Target, a DUF600 domain-containing protein from Pseudomonadota: MTPEIEALYPEIGQELLNALPSDFRQAWATAELLDDVSGTEVFYQTQQNEYFHIYDGLDDLDDLIFNLREQFKSLKQDVWSTITVWLNEEGRFSIDFGYEDVSDLGTAGARRKDWIKKNIGEHAKINYE

Starting binder, a nanobody (VHH): QVQLQESGGGLVQAGGSLRLSCAASGTTLSKNIAGWYRQAPGKEREFVAAILLNGLTIYADSVKGRFTISRDNAKNTVYLQMNSLKPEDTAVYYCAVVIRRRSRRKTDRYWGQGTQVTVSS

The two are predicted to dock like this:
């Protein structure tokens, strides 16, 4: 990793944190990226073990994730198509990259369900307000 | 202009402790993301720890439980307490401040000159 890429990690963490209530237990930011299209979603769990979804108001986080990918592209390395950022109340923090083909918009719903199953749980009750 | 001044590095035996300090001028640390990075010879610079704006601290997995980042707002200084040091912690440690200018697509990053930490077995 270059200093420029590594410097984006705390910024991404900060913008994820900005989207969360003060009593969050853990949170995820996820995005699928194509060259000119991206969309970032946030899920979080509260201290009451309720799950919430955020789709709007994430422009700053989306810009950081897009910039992160542009940094990988400038290095001529394999460029990831998916990202999952995880943060918990204790400061555990991780970024995971995926390389699956996300160009088929007809399967986006299935990919999202699979992501929820893997990261949150198949039977989680998510409040999509 | 932003200036970062690191101190506290040195030679220590494995299992020992050091506390690094980074005094900042030209910016207010409590209003910016502050962190520590390190670079071992022949390796790229890597993330160690950061303090986010609300005070939440984040750590690389390799140092979680051994290192603690903290901030003294009155002194405009960020610290890295390093305990249970291992030879693989040997590196130059850099303080960094990340400032977002009004452009949300641009980030100004300022680095200190670095302080050497050497852990002997």
């Amino acid at each position: 990793m270059t200093p420029e890429i590594e410097a984006l990690y705390p910024e991404i963490g900060q913008e994820l944190l900005n989207a969360l209530p003060s009593d969050f237990r853990q949170a995820w930011a996820t995005a699928e990226l194509l060259d000119d299209v991206s969309g970032t979603e946030v899920f979080y769990q509260t201290q009451q073990n309720e799950y919430f979804h955020i789709y709007d108001g994430l422009d700053d986080l989306d810009d950081l994730i897009f910039n992160l990918r542009e940094q990988f592209k400038s290095l001529k390395q394999d460029v990831w198509s998916t990202i999952t950022v995880w943060l918990n109340e204790e400061g555990r923090f991780s970024i995971d990259f995926g390389y699956e083909d996300v160009s088929d918009l007809g399967t986006a719903g299935a990919r999202r369900k699979d992501w929820i199953k893997k990261n949150i749980g198949e039977h989680a009750k998510i409040n999509y307000e | 202009q932003v200036q970062l001044q690191e101190s506290g590095g040195g030679l220590v035996q494995a299992g020992g402790s050091l506390r690094l300090s980074c005094a900042a001028s030209g910016t207010t640390l409590s209003k910016n993301i502050a962190g520590w990075y390190r670079q071992a010879p022949g390796k790229e610079r890597e993330f160690v720890a950061a303090i986010l704006l609300n005070g939440l601290t984040i750590y690389a997995d390799s140092v979680k439980g051994r290192f603690t980042i903290s901030r003294d707002n009155a002194k405009n200084t960020v610290y890295l307490q390093m305990n249970s040091l291992k030879p693989e912690d040997t590196a130059v440690y850099y303080c960094a401040v990340v400032i977002r200018r009004r452009s949300r697509r641009k980030t100004d990053r300022y680095w200190g000159q670095g302080t050497q930490v050497t852990v002997s077995s």

The site took in a helical surface of the target, including Pro10, Gln14 and the acidic Glu11, Glu15, Asp60 and Asp63. Beside it lay a strand edge at Gly91 and Phe93, and the hydrophobic side chains of Leu17, Phe24 and Leu87. All structures and binding effects were model predictions, and experiments might show otherwise. Residues were numbered sequentially along each chain, without an antibody scheme. Each candidate was made from the best design so far, the template, and compared with it.

The first candidate put histidine in place of Arg105 in CDR3. The starting nanobody had no reliable placement on the target, so the arginine had no contacts to assign. The prediction stayed about level, and the template was kept. The histidine variant could not be placed reliably either, which left no structural explanation.

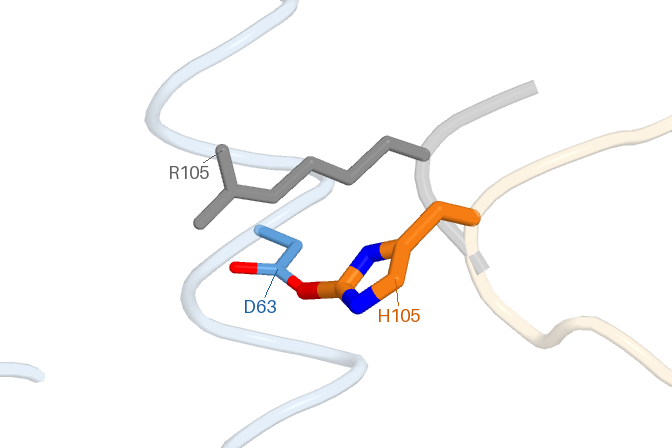
Histidine (orange, the new side chain) in place of Arg105 (gray, the old one), with the target's Asp63 in blue. Dashes in these pictures mark polar contacts in a single prediction; some don't hold up in repeat predictions, and the text doesn't count them.

Next came histidine in place of Arg109, another CDR3 residue whose contacts were still undefined. This candidate came out ahead in the prediction and became the template. The complex now had a defined arrangement, with His109 resting against the target's Ala7. A compact, largely neutral ring probably fitted over this small helical residue better than a long, charged side chain.

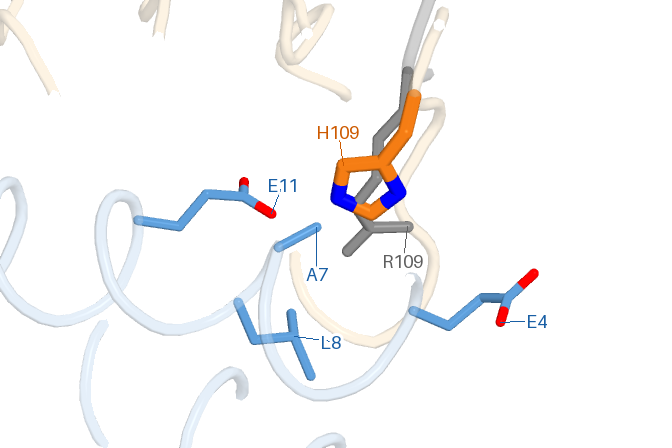
Histidine in place of Arg109, with the target's Glu4, Ala7, Leu8 and Glu11.

In CDR2, arginine was tried in place of Leu53, which lay against the target's Gln14 and hydrogen-bonded to it through the backbone. Predicted affinity fell, and the leucine stayed. The nanobody no longer had a dependable position on the target. Arginine could in principle have made the same backbone bond, so its length or charge may have disturbed the close fit around Gln14.

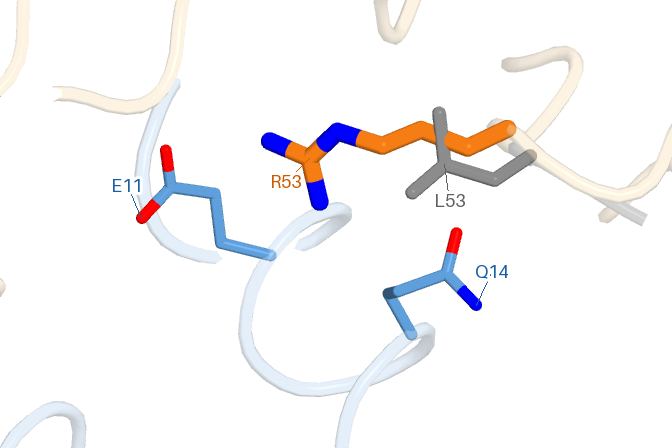
Arginine in place of Leu53, with the target's Glu11 and Gln14.

Lysine then went in place of Arg105. In this template, the arginine touched the target's Asp63 and Phe66, with a salt bridge to Asp63 and a backbone hydrogen bond to Asn67. Predicted affinity hardly moved, and the substitution was not adopted. Lys105 retained only the salt bridge, while the binder's Ile33 and Arg104 lost their packing against the target's Glu11 and Asp63, respectively. The lost contacts apparently added little.

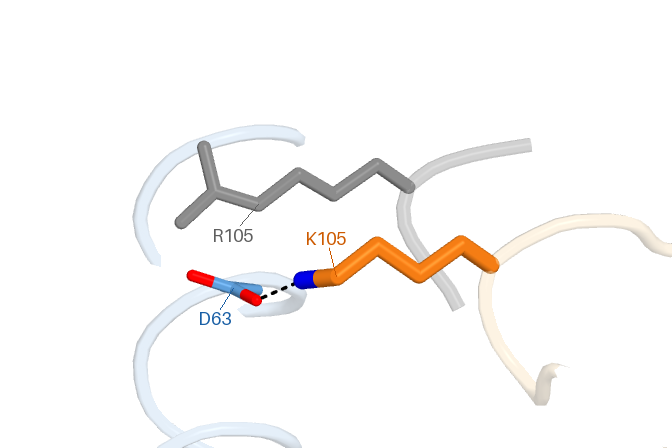
Lysine in place of Arg105, with the target's Asp63 and the old binder superimposed on the new pose.

Another candidate had threonine in place of Val98, a CDR3 residue in contact with the target's Glu11. It came out about even in the prediction, leaving the template unchanged. Thr98 touched the same glutamate. Threonine and valine have a similar branched shape, which likely preserved the fit, and the added hydroxyl brought no evident advantage.

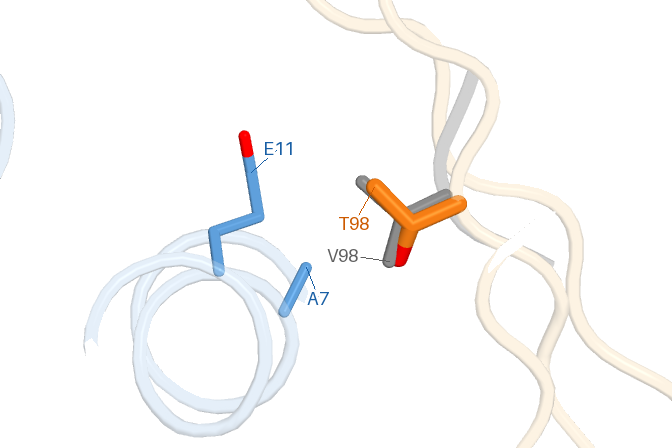
Threonine in place of Val98, with the target's Ala7 and Glu11.

Tyrosine in place of Ile33 was combined with lysine in place of Arg105. Ile33, in CDR1, sat against the target's Pro10, Glu11 and Gln14, while Arg105 engaged its Asp63, Phe66 and Asn67. The pair came out far behind in the prediction and was discarded. No reliable complex remained. Because the lysine alone had been tolerated on the same template, suspicion fell on the tyrosine, whose ring was probably too bulky for the space against the helix.

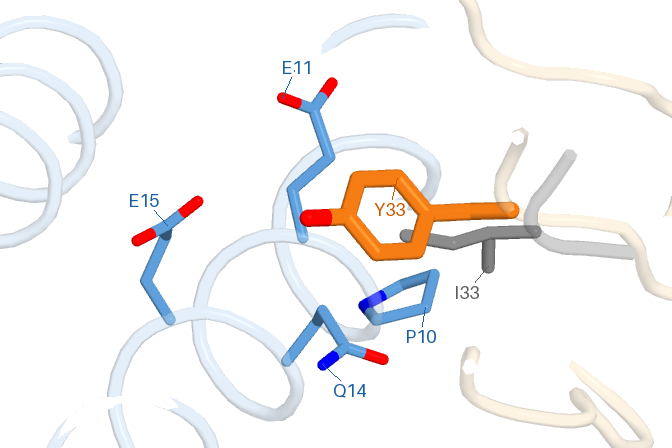
Tyrosine in place of Ile33, with the target's Pro10, Glu11, Gln14 and Glu15.

Leucine was placed at His109, where the histidine touched the target's Ala7. The substitution was expected to reduce affinity, so histidine was retained. With leucine, as with the original arginine, the nanobody's placement was uncertain. Removing the positive charge was therefore unlikely to be the whole benefit of histidine, and its flat shape or polar ring may also have suited this stretch of helix.

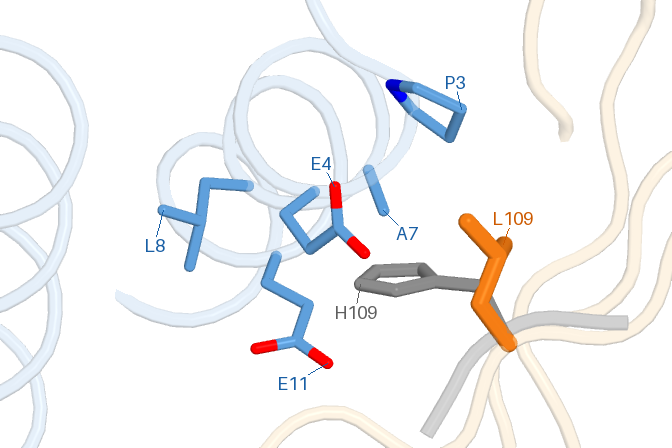
Leucine in place of His109, with the target's Pro3, Glu4, Ala7, Leu8 and Glu11.

The next substitution was phenylalanine in place of Leu56, a CDR2 residue that met the target's Leu17 and Leu87. Predicted affinity rose sharply, and this candidate became the template. Phe56 kept those partners and also reached the target's Phe24 and Gly91. The larger aromatic side chain appeared to fill the hydrophobic patch between helix and strands more completely, burying more nonpolar surface.

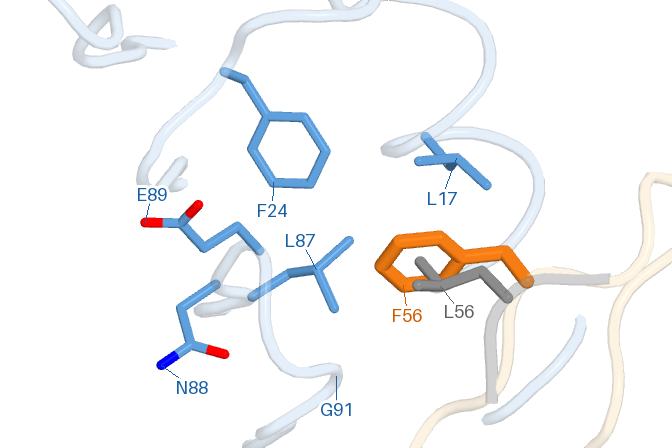
Phenylalanine in place of Leu56, with target residues including Leu17, Phe24, Leu87 and Gly91.

Valine in place of Ile33 was then paired with leucine in place of Phe56. The isoleucine covered the target's Pro10, Glu11 and Gln14, and the phenylalanine its Leu17, Phe24, Leu87 and Gly91. This candidate came out behind in the prediction and was dropped. Val33 reached only Gln14, and Leu56 only Leu87 and Gly91. The binder's Leu52 moved from the target's Pro10 to Leu17, which its Asn54 now also touched. Its Arg100 gained a salt bridge to the target's Asp60, but its Tyr37 and Tyr59 lost hydrogen bonds to the target backbone at Glu6 and Gly91, respectively. Giving up the aromatic ring was a likely cost, although the valine's share was not isolated.

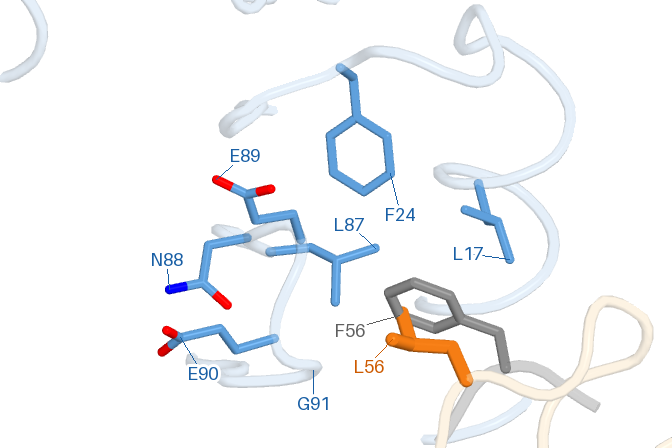
Leucine in place of Phe56, with target residues including Leu17, Phe24, Leu87 and Gly91.

Isoleucine went in place of Thr57, a CDR2 residue that only grazed the target's Gly91. Predicted affinity held about steady, and the template stood. Ile57 made the same glancing contact, while the binder's Arg105 lost touch with the target's Phe66. Extra hydrophobicity probably offered little at a position with so little target surface to cover.

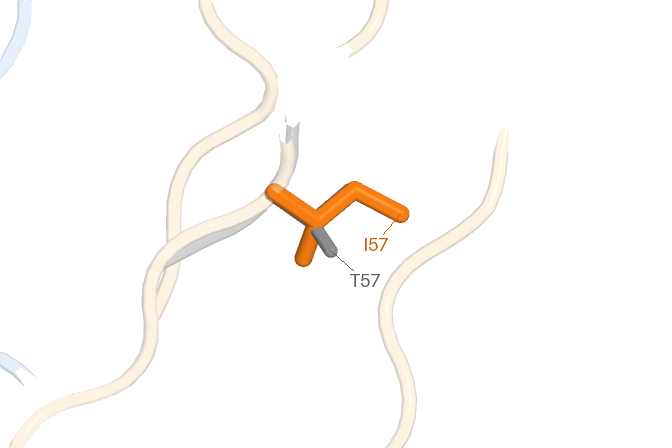
Isoleucine in place of Thr57, with no target residue near enough to be drawn.

In CDR3, lysine in place of Arg104 came together with serine in place of Thr107. Arg104 formed a salt bridge with the target's Glu15 and lay against its Asp60 and Asp63, while Thr107 touched and hydrogen-bonded to its Glu11. The pair was expected to enhance affinity, and both substitutions entered the template. Lys104 now lay against the target's Asp60 and Leu64 without the salt bridge, and Ser107 kept just the hydrogen bond. The binder's Tyr37 also lost its bond to the target's Glu6 backbone, and Phe56 its contact with the target's Leu87. These changes did not explain the gain, and neither substitution could be credited alone.

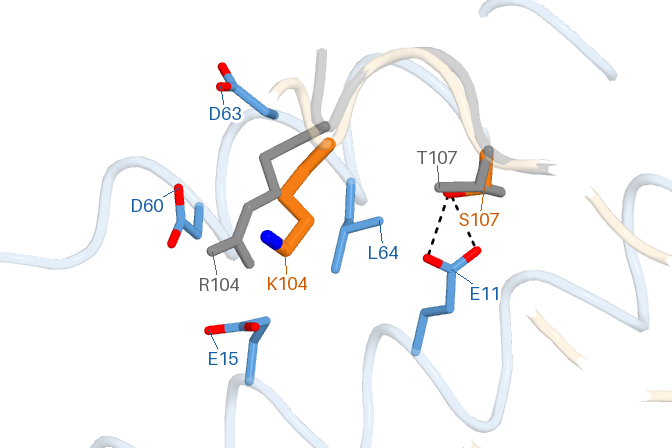
Lysine in place of Arg104 and serine in place of Thr107, with the target's Glu11, Glu15, Asp60, Asp63 and Leu64.

Tyrosine was tried in place of Phe56, which at this stage contacted the target's Leu17, Phe24 and Gly91. Predicted affinity fell, and phenylalanine remained. Tyr56 still met Leu17 and Phe24, lost Gly91, and hydrogen-bonded to the target backbone at Asn88 and Glu89. Those bonds may not have repaid the cost of stripping water from the hydroxyl. Taken with the leucine result, this suggested that the patch preferred a side chain both large and nonpolar.

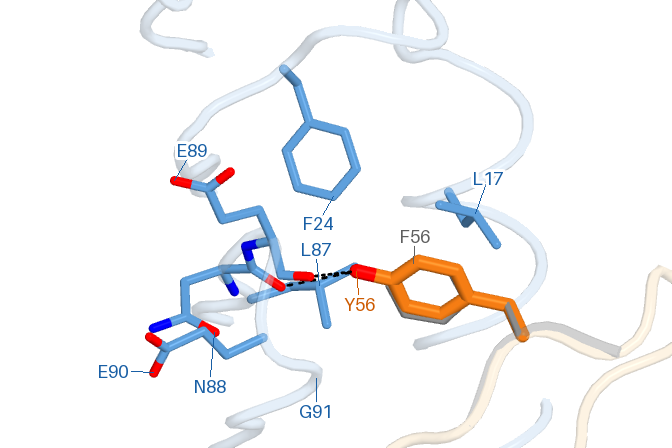
Tyrosine in place of Phe56, with target residues including Leu17, Phe24, Asn88, Glu89 and Gly91.

Another CDR2 candidate carried glutamate in place of Ile58, which nestled against the target's Pro10 and Phe93. It came out far behind in the prediction and was set aside. Glu58 touched only Pro10, and the nanobody shifted on the target. The binder's Phe47 gained contact with the target's Glu6, and its Phe56 with Leu87 and Glu89, while its Tyr37 and Glu44 came away from Glu6 and Met1, respectively. A charged group was probably poorly tolerated between these nonpolar rings, with effects that spread across the interface.

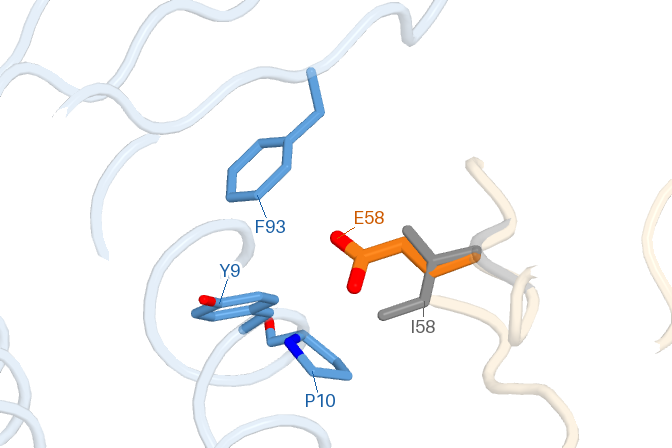
Glutamate in place of Ile58, with the target's Tyr9, Pro10 and Phe93 and the old binder superimposed on the new pose.

Serine in place of Thr57 was combined with alanine in place of Tyr59. Thr57 brushed the target's Gly91, and Tyr59 made backbone-to-backbone hydrogen bonds with its Gly91 and Phe93. The prediction was essentially unchanged, and neither substitution was carried forward. Ser57 and Ala59 preserved those interactions. The binder's Ile58 gained contact with Gly91, while its Lys104 and Arg105 left the target's Leu64 and Phe66, respectively. Position 59 bonded through its main chain, which likely explained why the ring could be spared.

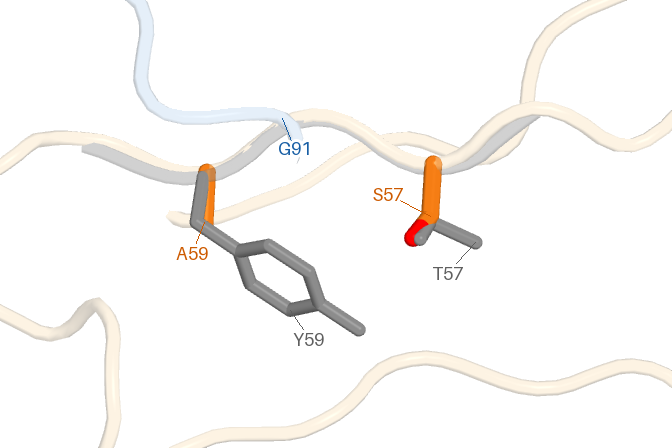
Alanine in place of Tyr59 and serine in place of Thr57, with the target's Gly91.

Threonine in place of Val98 returned, this time with aspartate in place of Arg101. Val98 touched the target's Glu11, whereas Arg101, also in CDR3, had no consistent partner on the target. Predicted affinity rose, and both substitutions were kept. Thr98 still touched Glu11, and Asp101 made no lasting target contact. The binder's Arg100 gained a salt bridge to Glu11, while its Lys104 left the target's Asp60 and Leu64 and its Arg105 left Phe66. Threonine alone had made little difference on an earlier template, hinting that aspartate helped, perhaps by easing repulsion within the strongly basic loop and repositioning Arg100. Aspartate was never tried alone, however, so the gain belonged to the pair.

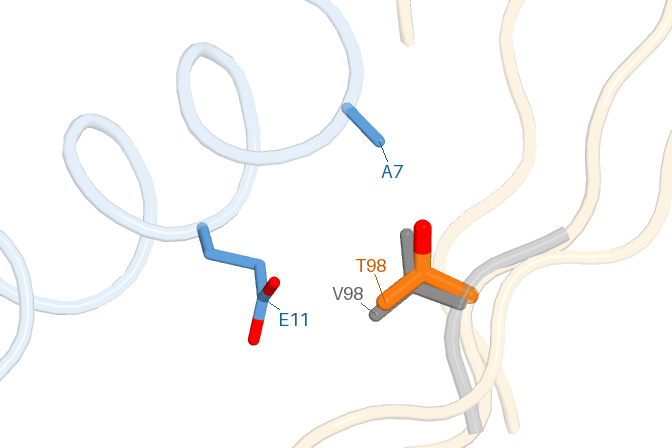
Threonine in place of Val98, with the target's Ala7 and Glu11.

That candidate was the best overall and came out far ahead of the starting nanobody in the prediction, with a confidently modelled interface. Its substituted residues were Phe56, Thr98, Asp101, Lys104, Ser107 and His109.

Final binder: QVQLQESGGGLVQAGGSLRLSCAASGTTLSKNIAGWYRQAPGKEREFVAAILLNGFTIYADSVKGRFTISRDNAKNTVYLQMNSLKPEDTAVYYCAVTIRDRSKRKSDHYWGQGTQVTVSS

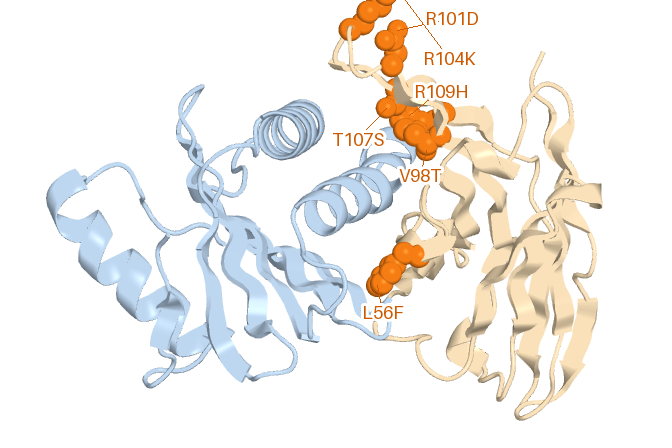
The whole final complex, with the target in pale blue, the binder in pale orange and the side chains that differ from the start as orange spheres.

For this target, the predictions favored a closely fitted nonpolar center. That meant phenylalanine at binder position 56 against the target's Leu17, Phe24, Leu87 and Gly91, isoleucine at 58 against Pro10 and Phe93, and isoleucine at 33 and leucine at 53 along the helix near Gln14. Position 59 paired with the target's strand edge through its backbone and, like 57, tolerated other side chains. The binder's framework widened the interface, though it was never varied: Tyr37, Glu44, Arg45, Phe47 and Trp111 met the target's N-terminal region, and Asp61 and Lys64 met its Arg92.

In CDR3, the predictions favored histidine at 109 over the target's Ala7, along with basic or polar residues facing its acidic surface. In the final model, the binder's Arg100 paired with the target's Glu11 and Glu15, Arg102 with Glu15 and Asp60, and Arg105 with Asp63, while Ser107 hydrogen-bonded to Glu11. Positive charge was not needed throughout the loop, since the best design had aspartate at 101. The predictions argued against arginine at 53, glutamate at 58, tyrosine at 33, leucine or tyrosine at 56, and arginine or leucine at 109.